# Side-chain substitutions in a minibinder against RsmD

The target is the 16S rRNA (guanine(966)-N(2))-methyltransferase RsmD from Isosphaeraceae.

Target sequence: MRIIAGQRRGHKFDGPKGRTTRPTSDLVREAIFNILRDAVEGREVLDLFAGTGALGLEALSRGAARALFVERDRDHAALIRRNLATLRFEDRGTVLLTDAYRWARAYEPPEEEPVIVFLDPPYREYEKHADRLRELLSSLIAKLPRGSILVAESDRAFGTPALPEPERWDIRRYGGTQVALRTIE

Starting binder: MLSNLSGQAAKLKGLPKDAQEKFLFVLAEVFFHMNGRGKVSLKRLKRFEKKIKKAIEEVKKLKDVSEKQKKDAIELLEKVLKEVQKRIKEKEQ

Here is the predicted structure of the unmutated complex.
Amino acid sequence: MRIIAGQRRGHKFDGPKGRTTRPTSDLVREAIFNILRDAVEGREVLDLFAGTGALGLEALSRGAARALFVERDRDHAALIRRNLATLRFEDRGTVLLTDAYRWARAYEPPEEEPVIVFLDPPYREYEKHADRLRELLSSLIAKLPRGSILVAESDRAFGTPALPEPERWDIRRYGGTQVALRTIE
Amino acid sequence: MLSNLSGQAAKLKGLPKDAQEKFLFVLAEVFFHMNGRGKVSLKRLKRFEKKIKKAIEEVKKLKDVSEKQKKDAIELLEKVLKEVQKRIKEKEQ
């Protein structure tokens, strides 16, 4: 996998089991950040369901002030920590080994400082647990400060049922992937 | 440094699981905002101070936890509290 733009443009980082990420994943990541543009600069970033940390790491490279990576899998959490070290982002990245639903329930956002939240749960989570994701997204929408941005990445077929008030999301599709963005008003 | 959250979290393992998670979330929030250069508002630092002080009092009240386990957790939380208080003092000058 590689960083697409910013401070660490072109630098590689590890994917699961040491495999490189396929070009479509890089393409979707590029598309997300092309939509976000300057909103990333100086922003606090939360990477929920972080996986390899690709979204949070890209945000850091593009000038995010700091990133929190929430990952329930011990091996993935260790992988994110190694990737932070490889990219020299240890001073701006925090890795939390926990369940994203539990963390989000307890999370108390800043009152006035907008954040960017990435939600890229596994395909099965959208398919099997859309109601849980909808509840999580509804909770974040209710408590995030004005100007915050939610970015939900999903499979094209299963993503929309998890979105509360789907008409309020900017929904983009890139091959088999759906990206839904919502700015908190 | 505040960059070693998982190493610091090991000091909470003697507590009940719900307390471990609760205090880990407090620490994670503090570490998340205290890492790097200080763009943390005074209002936010005071909120962190309040949360950490509350966590210390909750540890003192835990049942079925050894004095050593309480001491280890309180020492950790006090270390973090001191760092937060240092930043509050710096911003108030």
């Amino acid at each position: 996998m590689r960083i697409i733009a910013g401070q660490r443009r072109g630098h590689k980082f590890d994917g699961p089991k040491g495999r490189t990420t396929r070009p479509t994943s890089d393409l979707v990541r590029e598309a997300i950040f092309n939509i976000l543009r300057d909103a990333v600069e100086g922003r606090e970033v939360l990477d929920l369901f972080a996986g390899t940390g690709a979204l949070g790491l890209e945000a850091l490279s593009r000038g995010a002030a700091r990133a929190l990576f929430v990952e329930r899998d011990r091996d993935h959490a260790a992988l994110i920590r190694r990737n932070l070290a490889t990219l020299r982002f240890e001073d701006r990245g925090t890795v939390l080994l926990t369940d994203a639903y539990r963390w989000a329930r307890a999370y108390e956002p800043p009152e006035e400082e907008p954040v960017i939240v990435f939600l890229d749960p596994p395909y099965r989570e959208y398919e099997k647990h859309a109601d849980r994701l909808r509840e999580l997204l509804s909770s974040l929408i209710a408590k995030l400060p004005r100007g915050s941005i939610l970015v939900a990445e999903s499979d094209r077929a299963f993503g929309t049922p998890a979105l509360p008030e789907p008409e309020r999301w900017d929904i983009r599709r890139y091959g088999g992937t759906q990206v839904a963005l919502r700015t908190i008003e | 440094m505040l960059s070693n959250l998982s190493g610091q979290a090991a000091k909470l393992k003697g507590l009940p699981k719900d307390a471990q998670e609760k205090f880990l979330f407090v620490l994670a929030e503090v570490f998340f905002h205290m890492n790097g250069r200080g763009k943390v508002s005074l209002k936010r630092l005071k909120r962190f101070e309040k949360k950490i002080k509350k966590a210390i009092e909750e540890v003192k009240k835990l049942k079925d936890v050894s004095e050593k386990q309480k001491k280890d957790a309180i020492e950790l939380l006090e270390k973090v509290l001191k760092e937060v208080q240092k930043r509050i003092k710096e911003k108030e000058q």

All structures and binding effects described here are computed, and none has been measured.

## 1. R47W

The starting design serves as the current lead. Its Arg47, in helix 3, only grazes target Glu108 and Pro109, and R47W replaces it with tryptophan. The predicted verdict is a large loss, so the substitution is dropped.

The variant cannot be placed reliably on the target. A flexible, positive side chain probably suits this acidic loop better than a rigid indole, even when it makes little direct contact.

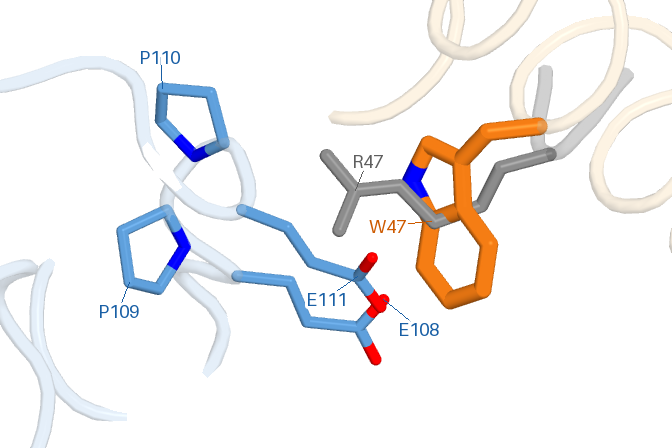
R47W near target Glu108, Pro109, Pro110 and Glu111, with the old side chain in gray, the new one in orange and target residues in blue. In every panel, a dashed line is a polar contact in that particular model; some don't hold up in repeat predictions, and the text doesn't count them.

## 2. F25D

Binder Phe25, in helix 2, rests against target Leu96, Thr98, Arg102, Trp103 and Ala106. Carrying aspartate here, the binder is predicted to bind far worse than the current lead.

No convincing complex emerges. Although target Arg102 offers a positive charge, the patch is mostly nonpolar, and a short carboxylate would probably lose its water without replacing the ring's packing.

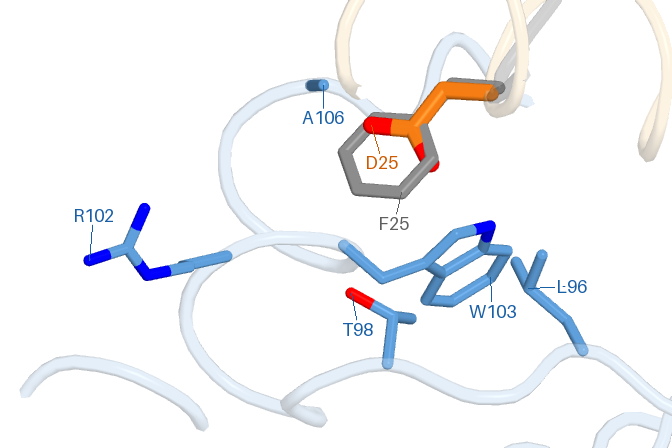
F25D overlaid on the earlier design's pose, with target Leu96, Thr98, Arg102, Trp103 and Ala106.

## 3. F32Y

Binder Phe32, also in helix 2, lies against target Glu44, Leu46, Arg66, Ala67 and Leu68, and its backbone hydrogen-bonds to Arg66. Should F32Y be adopted, the target is expected to be held much more weakly. Phenylalanine stays.

The variant's position on the target is uncertain. Tyrosine adds only a hydroxyl, which suggests that the site lacks either room or a hydrogen-bonding partner at the ring's tip.

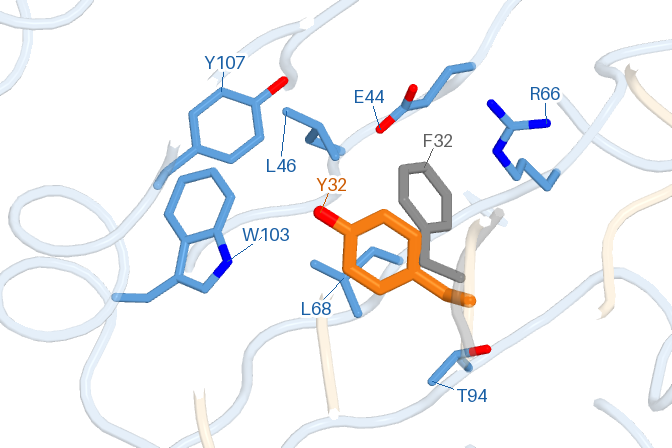
F32Y among target Glu44, Leu46, Arg66, Leu68, Thr94, Trp103 and Tyr107.

## 4. G36H

Gly36, in the binder loop after helix 2, makes a backbone-to-backbone hydrogen bond with target Asp91. For G36H, the computed verdict is a large loss, and the current lead stands.

The model finds no dependable binding arrangement. Glycine permits close approaches and backbone angles that other residues disfavor, and this loop may need either property.

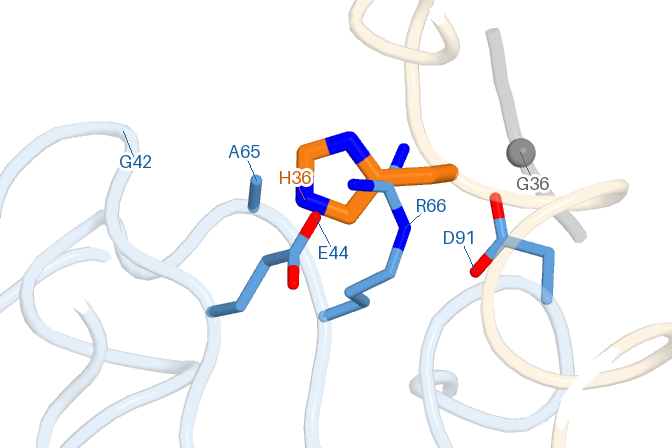
G36H superimposed on the earlier design's pose, near target Ala65, Arg66 and Asp91.

## 5. S6M

Binder Ser6, in helix 1, makes a marginal contact with target Arg81. With S6M, the binder is predicted to bind worse than the current lead, and serine is retained.

The methionine forms no persistent contact with the target. So small a change at the interface does not explain the loss.

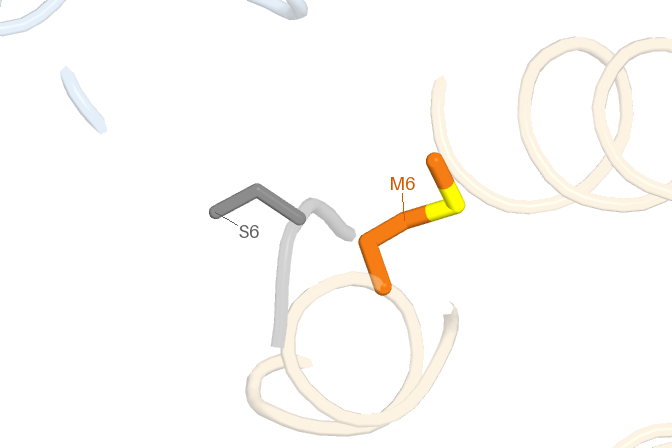
S6M with the old binder laid onto the new pose, where no target residue is close enough to draw.

## 6. F32A

F32A removes the binder ring that sits against target Glu44, Leu46 and Arg66 through Leu68. If it is adopted, the modelled hold on the target becomes far weaker, so it is set aside.

No trustworthy pose results. Alanine presumably leaves the two target leucines poorly covered. Together with F32Y, this points to a site that needs a large nonpolar group of closely matched shape.

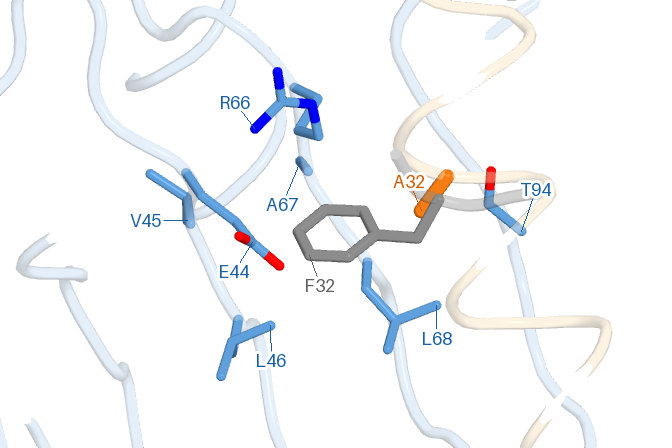
F32A with target Glu44, Val45, Leu46, Arg66, Ala67, Leu68 and Thr94.

## 7. F25M

F25M puts a flexible, nonpolar chain in place of the binder ring that spans target Leu96, Thr98, Arg102, Trp103 and Ala106. The predicted verdict is a loss, and Phe25 remains.

Of those partners, binder Met25 keeps only Arg102. Binder Leu24 also leaves target Leu96, although binder Phe32 gains contact with target Thr94. Methionine is tolerated better than aspartate, but seems too narrow to cover the patch.

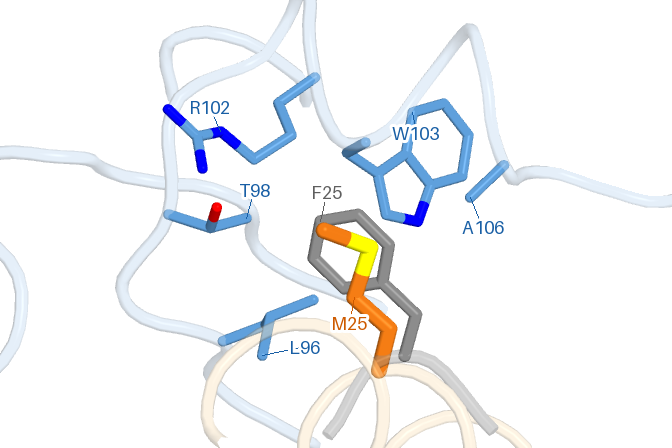
F25M beside target Leu96, Thr98, Arg102, Trp103 and Ala106.

## 8. N4D

Asn4, in a loop near the binder's N terminus, has no lasting contact with the target. Carrying N4D, the binder is predicted to bind better, and this variant becomes the current lead.

The aspartate makes no lasting contact either, so the contacts do not account for the gain. A negative charge near the start of helix 1 might stabilize that helix, but this is conjecture.

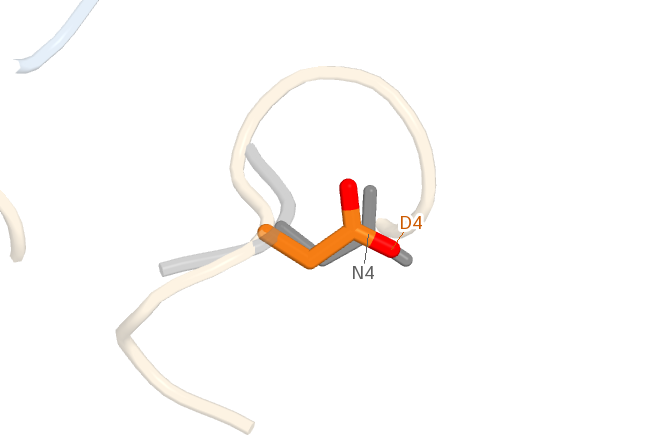
N4D, with no target residue near enough to be shown.

## 9. H33Y

Binder His33, in helix 2, touches and hydrogen-bonds to target Glu44. Should H33Y be adopted, the target is expected to be held more tightly. The variant, which also carries N4D, becomes the current lead.

Binder Tyr33 keeps both interactions and also reaches target Arg66. The following binder loop changes partners: Asn35 hydrogen-bonds to the backbone of target Glu90 and touches Asp91, and the Lys39 backbone bonds to target Arg66. Binder Arg37 loses its contacts with target Ala65, Arg66 and Arg92. The gain may reflect a better fit beside target Arg66, the loop's adjustment, or both.

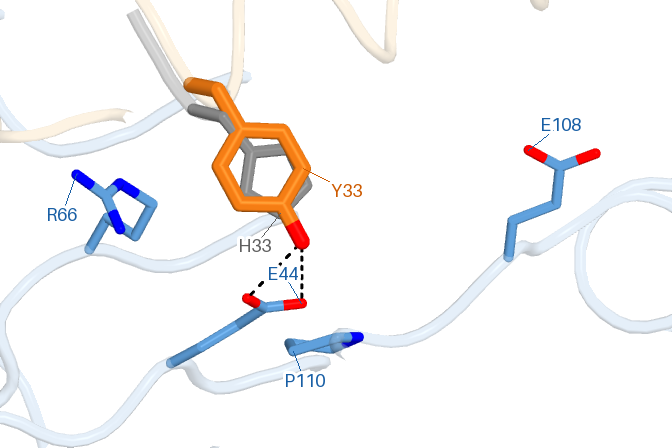
H33Y with target Glu44, Arg66, Glu108 and Pro110.

## 10. K51R

Binder Lys51, in helix 3, forms a salt bridge with target Glu108, and K51R preserves its charge. The computed verdict is a large loss, so lysine is kept.

The arginine still makes the bridge. Elsewhere, binder Asn35 loses target Glu90 and Asp91, while binder Arg37 meets target Arg92 and the backbone of binder Gly38 bonds to target Arg66. These shifts do not readily explain so large a loss, but keeping a salt bridge evidently does not guarantee the same predicted binding.

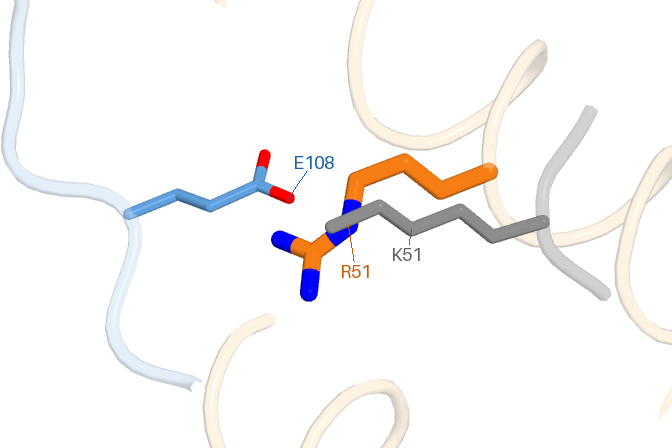
K51R beside target Glu108.

## 11. E29N

Binder Glu29, in helix 2, lies close to the like charge of target Glu108. With the shorter, neutral asparagine of E29N, the binder is predicted to bind worse than the current lead, and glutamate stays.

Binder Asn29 touches target Trp103 and Glu108 and hydrogen-bonds to the backbone of Ala106 and Glu108. Binder Ala28 and Phe32 gain contact with target Trp103 and Tyr107, respectively. However, binder Asn35 trades target Glu90 and Asp91 for a backbone bond to Arg66, and binder Lys39 loses its own bond to that arginine. The loop changes may offset the local gains, or the glutamate's charge may matter in a way the contacts do not show.

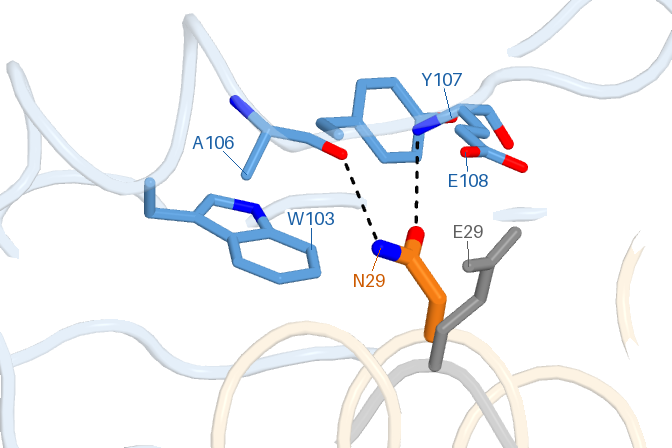
E29N with target Trp103, Ala106, Tyr107 and Glu108.

## 12. F25V

F25V places a small, branched side chain where binder Phe25 covers the patch around target Leu96 and Trp103. Should it be adopted, the predicted grip on the target will be far weaker. The current lead is unchanged.

The variant settles into no credible pose. Valine has little reach and is less favorable in helices. Alongside aspartate and methionine, it suggests that this position needs a broad surface as well as nonpolar character.

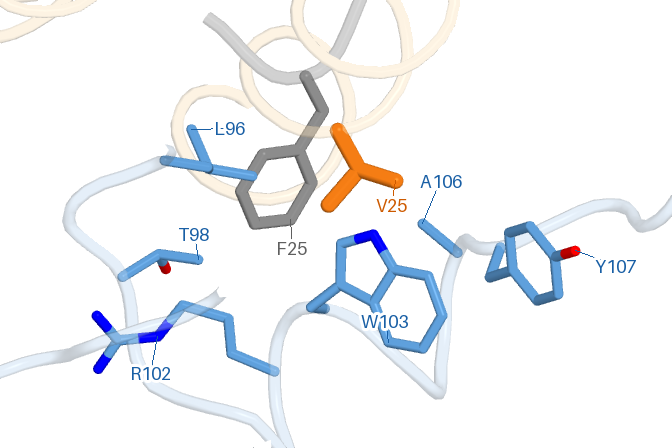
F25V facing target Leu96, Thr98, Arg102, Trp103, Ala106 and Tyr107.

## 13. F31L

Binder Phe31, in helix 2, just brushes target Thr94, and F31L exchanges it for leucine. The predicted verdict is a large loss, and the substitution is discarded.

No well-defined complex is obtained, which the faint original contact cannot explain. The ring may instead support the binder's own fold and so help position its neighbor Phe32.

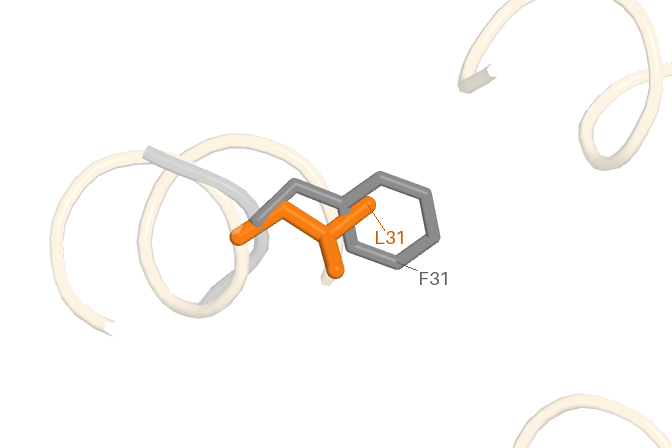
F31L, with no target residue within drawing range.

## 14. E29I

E29I replaces binder Glu29, the acid near target Glu108, with a branched hydrocarbon. Carrying it, the binder is expected to bind far worse than the current lead, which is retained.

Binder Ile29 only skims target Trp103. Binder Leu24 loses target Leu96, and binder Asn35 loses target Glu90 and Asp91, while binder Arg37 and Gly38 gain contacts around target Ala65, Arg66 and Arg92. Isoleucine may seat helix 2 less well. As with asparagine, removing the apparent charge repulsion brings no net benefit.

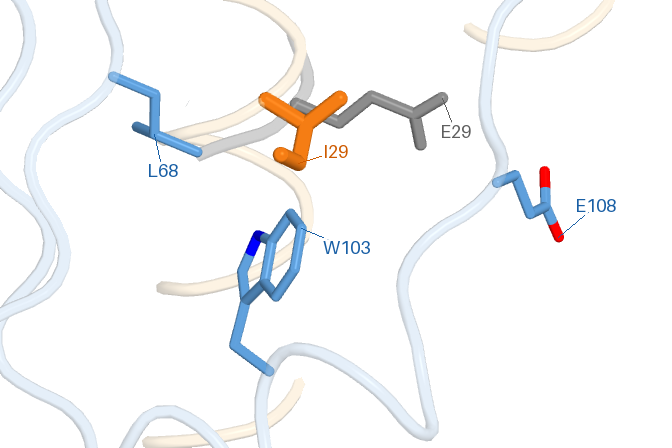
E29I near target Leu68, Trp103 and Glu108.

## 15. G36E

In the current lead, binder Gly36 makes only light contact with target Asp91. If G36E is adopted, the modelled hold on the target becomes much weaker, so glycine is kept.

The variant cannot be docked with confidence. Repulsion from target Asp91 could contribute, but histidine fares similarly, so the likelier common cause is a side chain in a loop that needs glycine.

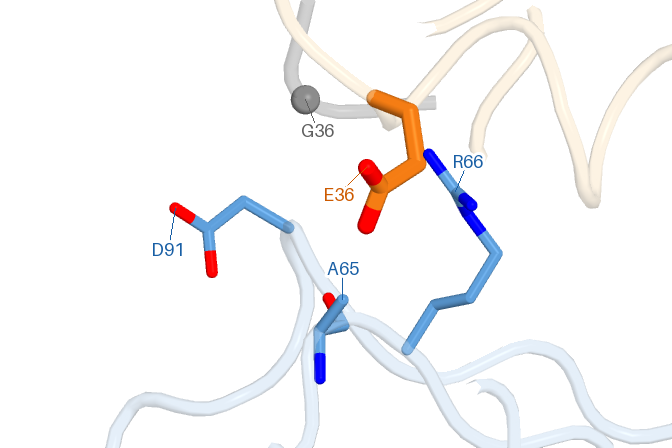
G36E laid onto the earlier design's pose, with target Ala65, Arg66 and Asp91.

## 16. Y33M

Binder Tyr33 hydrogen-bonds to target Glu44 and lies against both Glu44 and Arg66. For Y33M, the computed verdict is a gain, and the variant becomes the current lead, with N4D carried forward.

Binder Met33 merely grazes target Arg66. Earlier in helix 2, binder Ala28 now meets target Trp103, and binder Glu29 meets Trp103 and Tyr107. The contacts of binder Asn35 with target Glu90 and Asp91 disappear, as does the bond from binder Lys39 to target Arg66. The hydrogen bond shared by histidine and tyrosine thus appears dispensable, and a flexible side chain may let the helix settle closer to the target's aromatic residues.

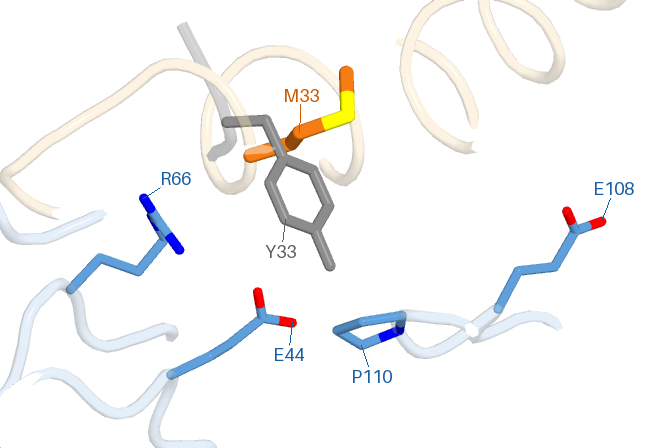
Y33M with target Glu44, Arg66, Glu108 and Pro110.

## 17. E29Q

Binder Glu29 now rests against target Trp103, Tyr107 and Glu108, and hydrogen-bonds to the Glu108 backbone. E29Q removes its charge while keeping its length. With this substitution, the binder is predicted to bind far worse than the current lead, and glutamate again stays.

Binder Gln29 hydrogen-bonds to the backbone of target Ala106 and Glu108, but of the two aromatic residues it touches only Tyr107. Binder Phe25 loses target Leu96 and Trp103, and the backbone bond to target Arg66 passes from binder Arg37 to Gly38. All three replacements at position 29 disturb contacts elsewhere, suggesting that glutamate helps keep the binder properly seated.

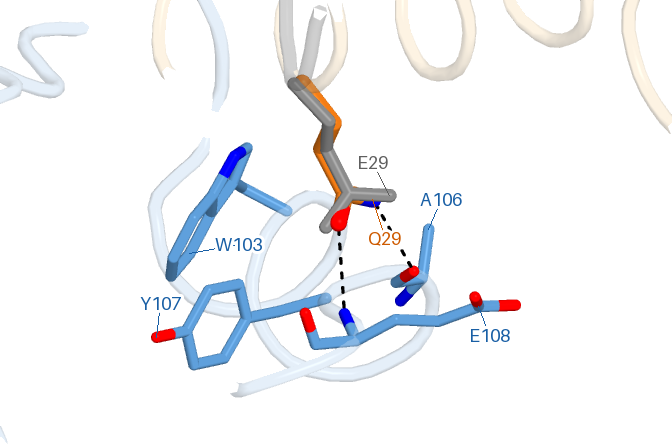
E29Q with target Trp103, Ala106, Tyr107 and Glu108.

## 18. S41H

Ser41, in the binder loop before helix 3, hydrogen-bonds to target Glu111. Should S41H be adopted, the target is expected to be held about as tightly as before. The current lead keeps its serine.

Binder His41 touches and hydrogen-bonds to target Glu113 instead. One acidic partner replaces another, probably in an even trade.

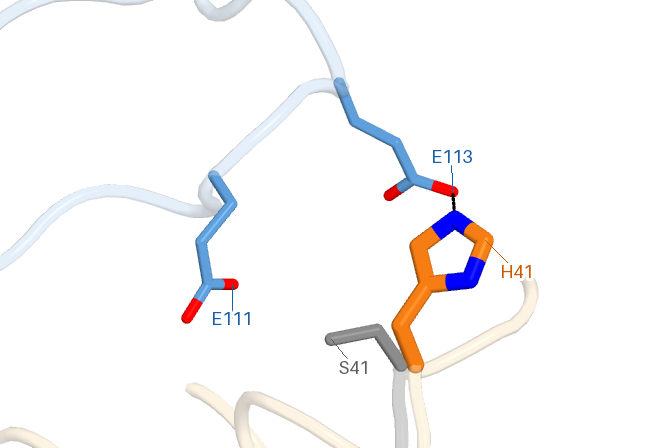
S41H near target Glu111 and Glu113.

## The final design and what the target favors

The best design is the variant from section 16, which differs from the start by N4D and H33M. It is predicted to bind far better than the starting binder, and its interface is modelled with confidence.

Final binder: MLSDLSGQAAKLKGLPKDAQEKFLFVLAEVFFMMNGRGKVSLKRLKRFEKKIKKAIEEVKKLKDVSEKQKKDAIELLEKVLKEVQKRIKEKEQ

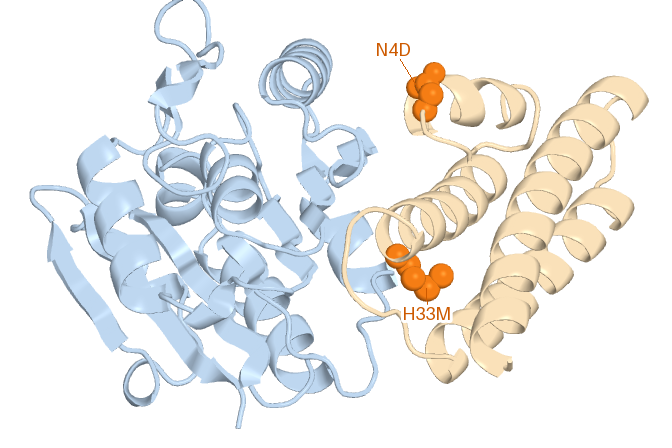
The final complex, with the target in pale blue, the binder in pale orange and the side chains that differ from the start as orange spheres.

The predictions favor two phenylalanines on binder helix 2 as anchors. Phe25 covers the patch around target Leu96 and Trp103, flanked by binder Leu24 and Ala28, while Phe32 fits against target Leu46 and Leu68. Between them, glutamate is preferred at binder position 29 despite the nearby target Glu108. Methionine does best among the residues tried at binder position 33, and aspartate is favored over asparagine at position 4, away from the interface.

Around these anchors, the modelled binder uses Gly36 and its loop neighbors for backbone hydrogen bonds to target Ala65, Arg66 and Asp91. Complementary charges complete the interface: binder Glu21 pairs with target Arg102, Arg44 with target Glu44, Arg47 with target Glu108 and Glu111, and Lys51 with target Glu108. Binder position 41 accepts either serine or histidine.

The predictions argue against shrinking either anchor or making it more polar, giving binder position 36 a side chain, or neutralizing binder Glu29. They also disfavor tryptophan at binder position 47, methionine at 6, and even the conservative F31L and K51R.